The target is a protein-tyrosine-phosphatase from a Clostridiales bacterium.

Target sequence: MVKVMFVCHGNICRSPMAEYIFSHLVAQKGVQDRILISSSAVSREEIGNDVYPPAKRELKEHGVPCPPRAARRITPREIEEYDYILCMDASNLRYLAAISPLATGKAALFGEYGLQGKEIEDPWYSGRFSRVFDEILLCCQNFLIVLEQKGVFN

Starting nanobody, numbered sequentially along the chain: QVKLEESGGGLVQAGGSLRLSCAASERTFSIDAMAWFRQAPGAEREFVAVIRWSDGSTYYADSVKGRFTISRDNAKVTVYLQMNNLKREDTAVYFCAVIRKRSIPGGSQPEHYWGQGTQVTVSS

The predicted pose of the binder on its target:
Amino acid sequence: MVKVMFVCHGNICRSPMAEYIFSHLVAQKGVQDRILISSSAVSREEIGNDVYPPAKRELKEHGVPCPPRAARRITPREIEEYDYILCMDASNLRYLAAISPLATGKAALFGEYGLQGKEIEDPWYSGRFSRVFDEILLCCQNFLIVLEQKGVFN
Amino acid sequence: QVKLEESGGGLVQAGGSLRLSCAASERTFSIDAMAWFRQAPGAEREFVAVIRWSDGSTYYADSVKGRFTISRDNAKVTVYLQMNNLKREDTAVYFCAVIRKRSIPGGSQPEHYWGQGTQVTVSS
């Protein structure tokens, strides 16, 4: 079973959006039992908080299920155990390396999967939730193709 | 109570440069980020750039990426916006903002404290 962890700064906007968008695509393909999809933060700033309401609204507007959950921080054990650790920006990568040296060389920018390595901005500051949704969706679609081509779901 | 002192606006020819600065005068509060927004006549205020205070991470609107650089001086609680290769569409009132995290039941949200704005006018 392949394990995928989406990571952002606070786990209330970008990483839960990626988790739920990707989970939705995987379920539409009927392969949800072949993959574990999770999200987490690199910081403790938002621990316990649900998805930020504008992000939740954006998911709802696109028909993506957004069940209640609590923000949490990634552990060194999860960095070791997960097959894919997908970050939104370079700051996330720096924080991960400080949490565990095993993140170096394993964690990657999610923008590598459709944005040519471009960082995905934090809409908590920019207010651009629709743009962030579109970028995350594109990356999710391309990542799913990559996993299919690798035989992950066979 | 946060007070913001903006400076550096003015008239500049297309292709030119300007540097905006904004100092926050209240030193006893926590700052989560400082940002620049802009508002052209008849338009809504739009995001330009932000710098997160905890780690210096920056984010830019696509329309300014590669031309504008946000930076900070932590000791002076001051943010700068270096604007290069200015275009006519950059003409706007530029607003400095302090962003603070406000706790609410079940989460947190950004609370913006706005400066008075400084006019930037780009002529042909």

All structures and binding effects here are computed predictions that experiments would still have to confirm.

## Trial 1: Positions 108 and 109

How does Ser108→Asn/Gln109→Ile in CDR3 compare with the starting nanobody? It ranks higher and becomes the reference. Asn108 keeps serine's hydrogen bond to the target's Glu46, rests against that residue and adds a backbone-mediated hydrogen bond to the target's Trp124. Ile109 only grazes the target's Tyr52, where glutamine made firmer contact. The extra bonding may explain the gain, though neither replacement is isolated.

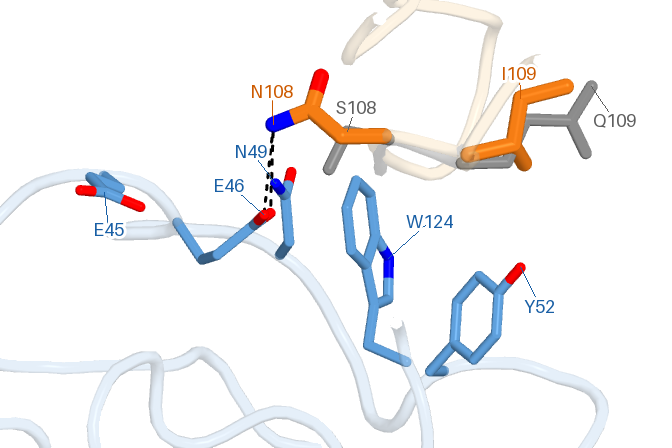
Ser108→Asn/Gln109→Ile near the target's Glu46, Tyr52 and Trp124, with old side chains gray, new ones orange and target residues blue. Only one of the repeated predictions is pictured each time, with dashes for its possible hydrogen bonds; the description keeps to bonds found in a majority of the models.

## Trial 2: Position 107

What does Gly107→Tyr do in the same loop? The ranking is about level, so the reference stays. Glycine only brushes the target's Asn49, while tyrosine lies against the target's Pro53. There is evidently room for a ring, but the added contact brings no clear benefit.

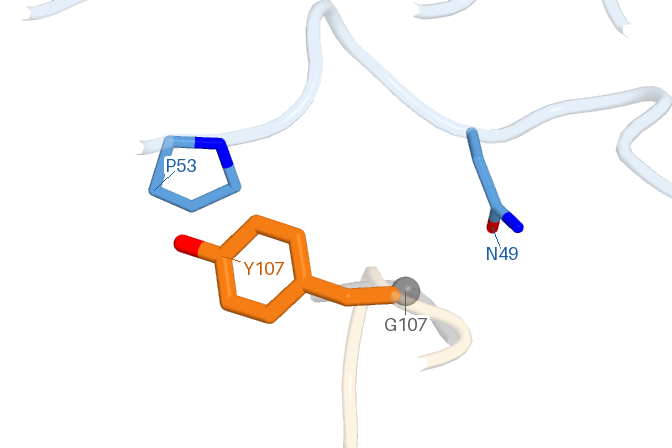
Gly107→Tyr with the target's Asn49 and Pro53.

## Trial 3: Positions 104 and 110

How does Ile104→Ser/Pro110→Ala fare in CDR3? It ranks lower. Position 104 has no lasting target contact either way. Proline sits against the target's Tyr52 and Trp124; alanine keeps the Trp124 contact but meets Tyr52 through a backbone hydrogen bond. The binder's Asn108 also loses its bond to Trp124, so proline's rigidity may help shape the loop.

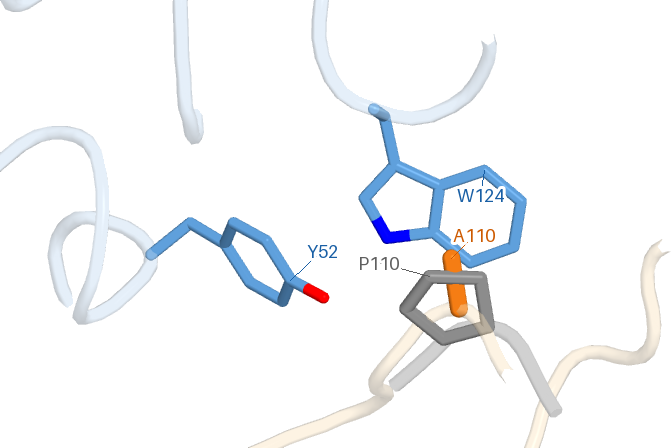
Pro110→Ala with the target's Tyr52 and Trp124.

## Trial 4: Positions 33 and 52

What follows from Ala33→Leu/Arg52→Tyr, in CDR1 and CDR2? The variant ranks far lower, with no reliably predicted binding arrangement. In the reference, both binder residues touch the target's Tyr125, and Arg52 also hydrogen-bonds to the target's His9 and Tyr125 and pairs with its Asp122. Crowding by leucine or loss of arginine's charge could be responsible.

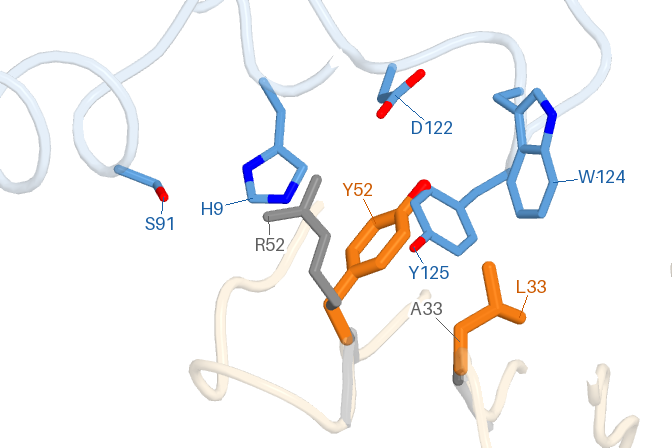
Ala33→Leu/Arg52→Tyr laid onto the earlier design's pose, near the target's His9, Asp122 and Tyr125.

## Trial 5: Positions 50 and 107

Where does Val50→Asn/Gly107→Glu place? Far lower than the reference, and its position on the target is uncertain. Val50 in CDR2 gives the target's Tyr125 a nonpolar surface that asparagine would make polar. Glu107 would also bring negative charge toward an acidic stretch of the target. Either could contribute.

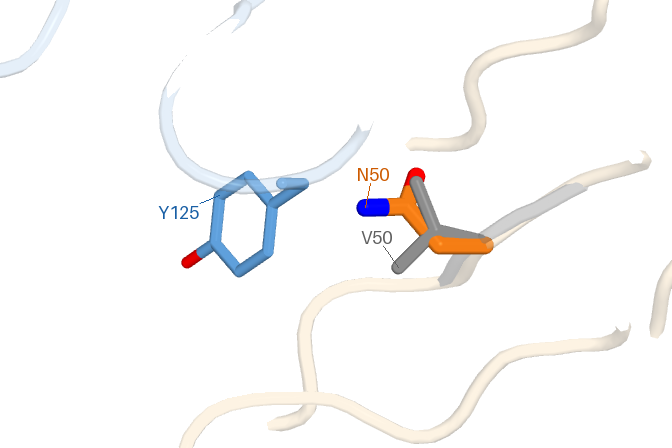
Val50→Asn laid onto the earlier design's pose, beside the target's Tyr125.

## Trial 6: Positions 52 and 107

What is the effect of Arg52→Ser/Gly107→Arg? This pair ranks far lower. Ser52 just skims the target's Tyr125, giving up arginine's hydrogen bonds and its salt bridge to the target's Asp122. Arg107 reaches the target's Pro53, as tyrosine did without penalty, which makes the shortened side chain at 52 the likelier cause.

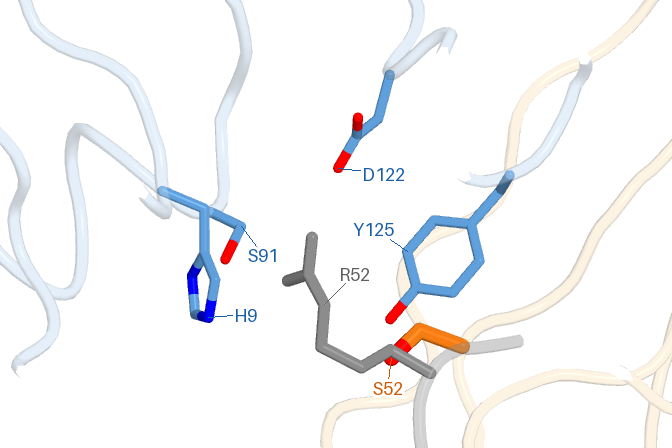
Arg52→Ser with the target's His9, Asp122 and Tyr125.

## Trial 7: Positions 108 and 110

How does CDR3 respond to Asn108→Asp/Pro110→Thr? The design ranks far lower, and no dependable complex emerges. Aspartate cannot donate a side-chain hydrogen bond as asparagine can, and would put negative charge beside the target's Glu46. Threonine removes the proline ring from the target's Tyr52 and Trp124. Both repulsion and a looser loop are plausible.

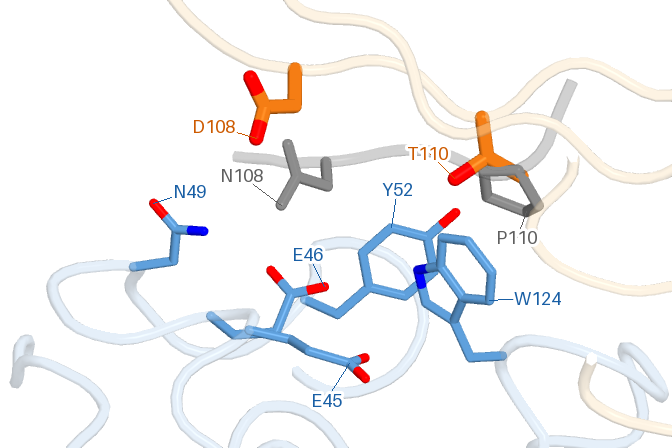
Asn108→Asp/Pro110→Thr laid onto the earlier design's pose, near the target's Glu46, Tyr52 and Trp124.

## Trial 8: Position 59

What happens with Tyr59→Arg in CDR2? It ranks far lower. Tyrosine hydrogen-bonds to the target's Asp89 and lies against its Asp122. Arginine instead forms a salt bridge with the target's Glu119, bonds to the Ile120 backbone and touches Glu121. Meanwhile, the binder's Asp55 and Ser57 lose contacts with the target's Tyr95 and Ser91. Arginine may unsettle the loop despite complementing the local charge.

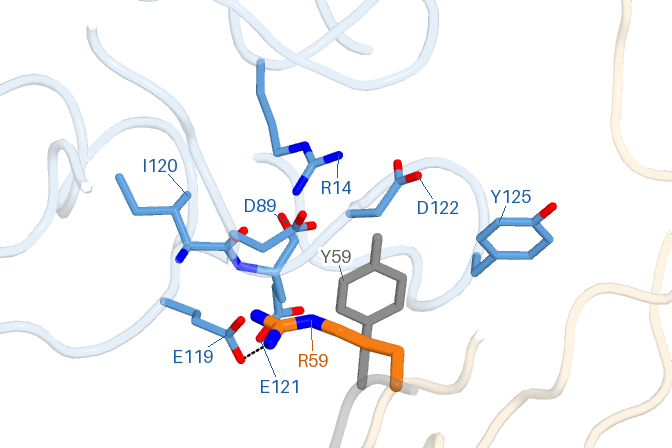
Tyr59→Arg with the target's Asp89, Glu119, Ile120, Glu121 and Asp122.

## Trial 9: Positions 108 and 109

How does Asn108→Ser/Ile109→Leu compare? It ranks lower. Leucine sits more firmly against the target's Tyr52 than isoleucine does. Serine retains the hydrogen bond to the target's Glu46 but loses the close fit there and the bond to the target's Trp124. This fits a useful role for Asn108, although leucine may carry its own cost.

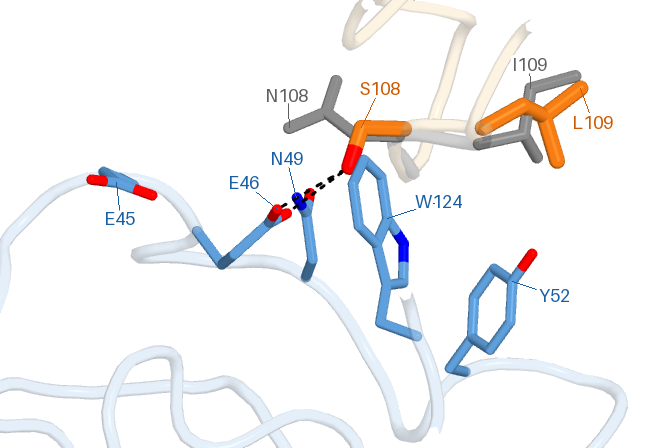
Asn108→Ser/Ile109→Leu near the target's Glu46, Tyr52 and Trp124.

## Trial 10: Positions 50 and 107

What comes of Val50→Ser/Gly107→Asn? The result ranks far lower. Serine hardly reaches the target's Tyr125, which valine supported, and Asn107 makes only glancing contact along the target's Asn49 to Pro53. Both polar replacements for Val50 accompany a large drop, suggesting a need for nonpolar bulk, though position 107 changes each time too.

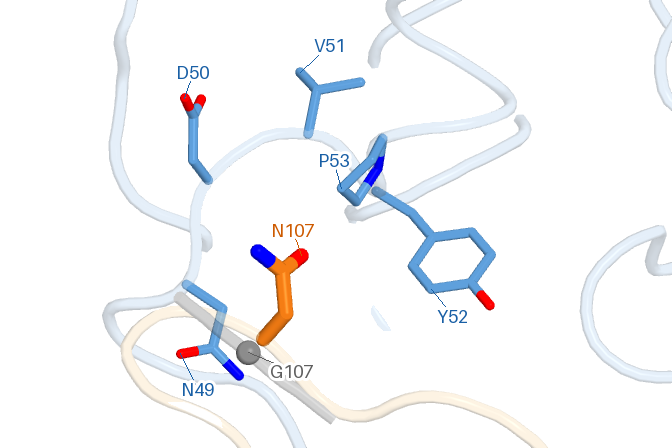
Gly107→Asn beside the target's Asn49, Asp50, Val51, Tyr52 and Pro53.

## Trial 11: Position 55

Where does Asp55→Leu in CDR2 land? Lower than the reference. Aspartate hydrogen-bonds to the target's Ser91 and Tyr95. Leucine still leans on Tyr95 but can make neither bond, and the binder's Ser57 also loses its bond to Ser91. Position 55 seems to need a hydrogen-bond acceptor.

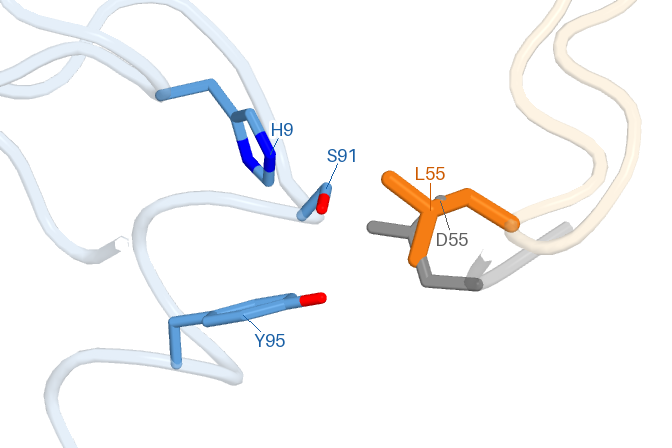
Asp55→Leu with the target's Ser91 and Tyr95.

## Trial 12: Position 57

What does Ser57→Val do nearby? It ranks higher and becomes the reference. Valine trades serine's hydrogen bond to the target's Ser91 for nonpolar contact with that residue, and the binder's Asp55 no longer rests against the target's Tyr95. Valine may fill the space better or steady the strand; the contacts alone do not settle why.

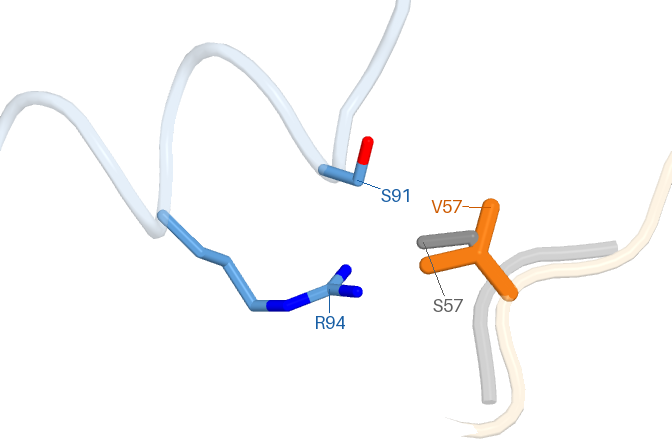
Ser57→Val with the target's Ser91 and Arg94.

## Trial 13: Positions 101 and 109

How does Lys101→Tyr/Ile109→Leu perform in CDR3? It ranks far lower. Lysine forms salt bridges with the target's Glu45 and Glu46 while lying along its Trp124. Tyrosine keeps the Trp124 contact and hydrogen-bonds to the target's Tyr125, but leaves the glutamates without that positive partner. Leu109 again meets the target's Tyr52. The lost charge is the likeliest main cause.

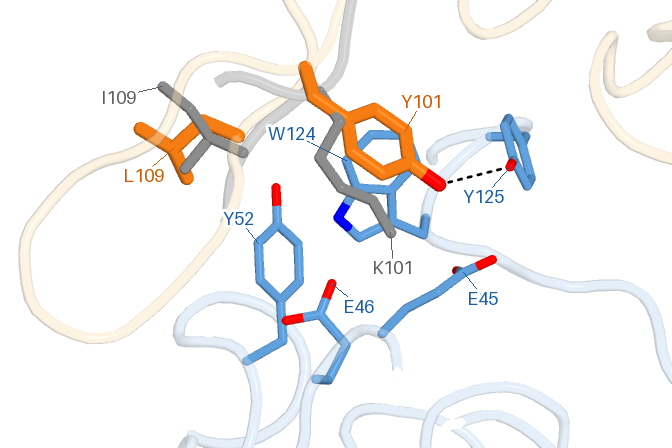
Lys101→Tyr/Ile109→Leu near the target's Glu45, Glu46, Tyr52, Trp124 and Tyr125.

## Trial 14: Positions 109 and 110

What results from Ile109→Phe/Pro110→Arg? The pair ranks far lower. Phenylalanine, like isoleucine, only grazes the target's Tyr52 and Trp124. Arg110 gains hydrogen bonds to the target's backbone at Pro123 and Trp124, but gives up proline's snug fit against Tyr52, and the binder's Asn108 loses its Trp124 bond. The new bonds may not compensate for an altered loop.

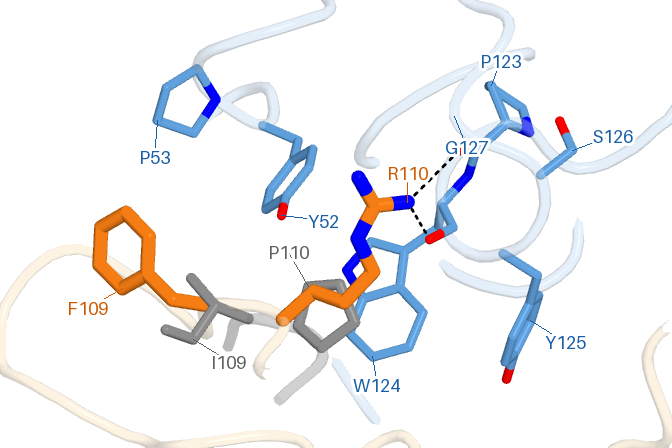
Ile109→Phe/Pro110→Arg near the target's Tyr52, Pro123 and Trp124.

## Trial 15: Positions 59 and 107

How does Tyr59→Ser/Gly107→Lys compare? It ranks higher and becomes the reference. Serine gives up tyrosine's contacts with the target's Asp89 and Asp122 and only brushes its Glu121. Lys107 rests on the target's Pro53, bringing positive charge near an acidic stretch. The binder's Ile99 gains contact with the target's Tyr125 as the binder's Arg52 eases away from it. Neither replacement can be credited alone, but Tyr59 is dispensable in this combination.

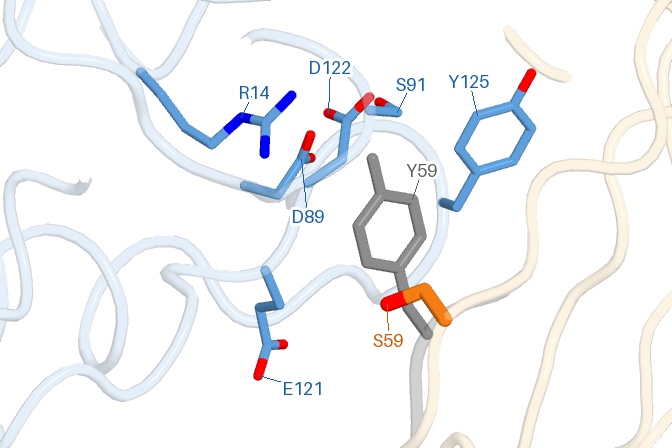
Tyr59→Ser with the target's Asp89, Glu121 and Asp122.

## Trial 16: Positions 32 and 109

What about Asp32→Glu/Ile109→Leu, in CDR1 and CDR3? This variant ranks lower. Glu32 keeps aspartate's hydrogen bond to the target's Tyr125 and reaches its Trp124, but also approaches the target's Glu45, where like charges may repel. Leucine touches the target's Tyr52, as isoleucine now does, so the contacts reveal no difference there.

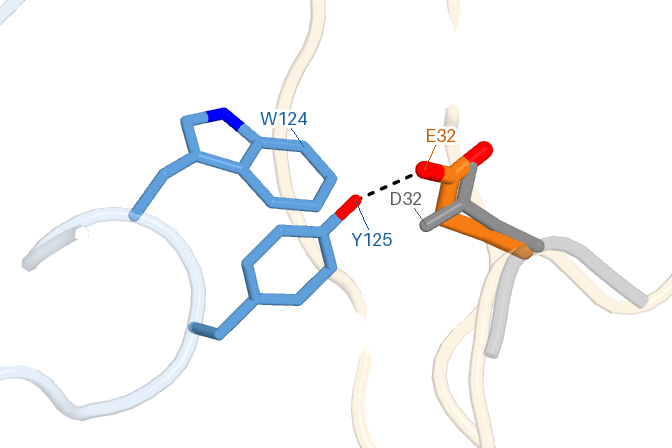
Asp32→Glu with the target's Trp124 and Tyr125.

## Trial 17: Positions 108 and 110

Where does Asn108→Ser/Pro110→Ala place? It ranks far lower. Serine still hydrogen-bonds to the target's Glu46 but loses the bond to its Trp124, while alanine preserves proline's contact with Trp124. The binder's Gly106 gains a backbone hydrogen bond with the target's Asp50, hinting that the loop rearranges. Each replacement also appears in an earlier lower-ranking pair, though never alone.

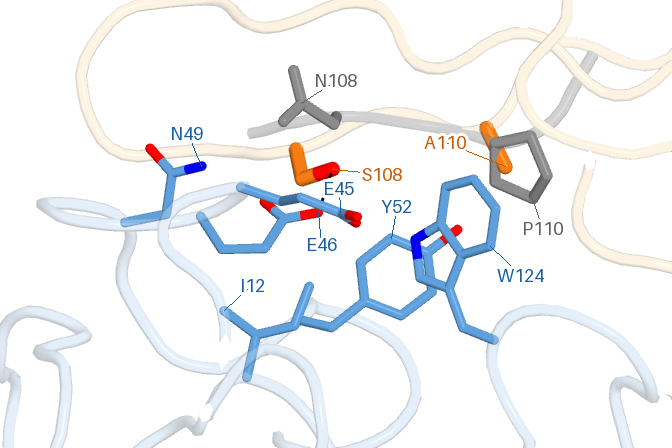
Asn108→Ser/Pro110→Ala near the target's Glu46, Tyr52 and Trp124.

## What the predictions favor

The best design comes from trial 15 and ranks far higher than the start, with a confidently predicted interface. It carries Ser57→Val/Tyr59→Ser/Gly107→Lys/Ser108→Asn/Gln109→Ile.

Final sequence: QVKLEESGGGLVQAGGSLRLSCAASERTFSIDAMAWFRQAPGAEREFVAVIRWSDGVTSYADSVKGRFTISRDNAKVTVYLQMNNLKREDTAVYFCAVIRKRSIPGKNIPEHYWGQGTQVTVSS

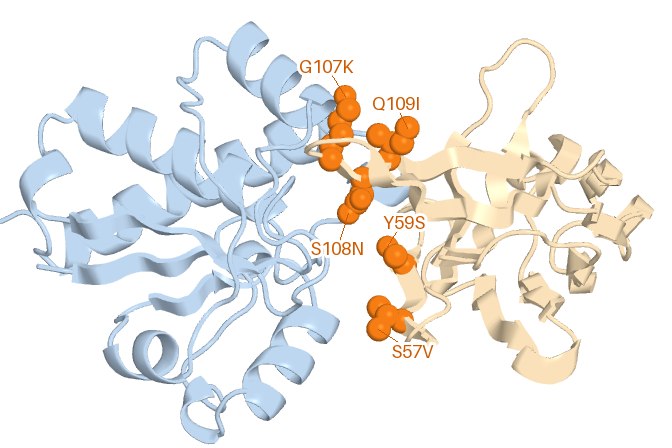
The final complex, with the target pale blue, the binder pale orange and side chains that differ from the start as orange spheres.

The modelled interface centers on the target's Trp124 and Tyr125. The predictions favor surrounding Tyr125 with the binder's nonpolar Ala33, Val50 and Ile99, with Asp32 supplying a hydrogen bond. Beside the target's Trp124, Glu45 and Glu46, they favor a positive Lys101, a neutral Asn108 and a rigid Pro110. The binder's Ile109 and Lys107 cover the target's Tyr52 and Pro53.

In CDR2, they favor keeping Arg52, whose remaining steady contact is the target's His9, along with an acceptor at 55 for the target's Tyr95 and a compact nonpolar residue at 57 against its Ser91. Serine is acceptable at 59, at least alongside Lys107. In the framework, Phe47 meets the target's Ser126 and Asp62 pairs with its Lys118 and Arg131, though no trial tests them.

The predictions disfavor Arg59 and Leu55, each tried alone. Paired replacements argue, less certainly, against polar residues at 50, negative charge near the target's Glu45 and Glu46, and giving up Arg52, Lys101 or Pro110, even in exchange for new hydrogen bonds.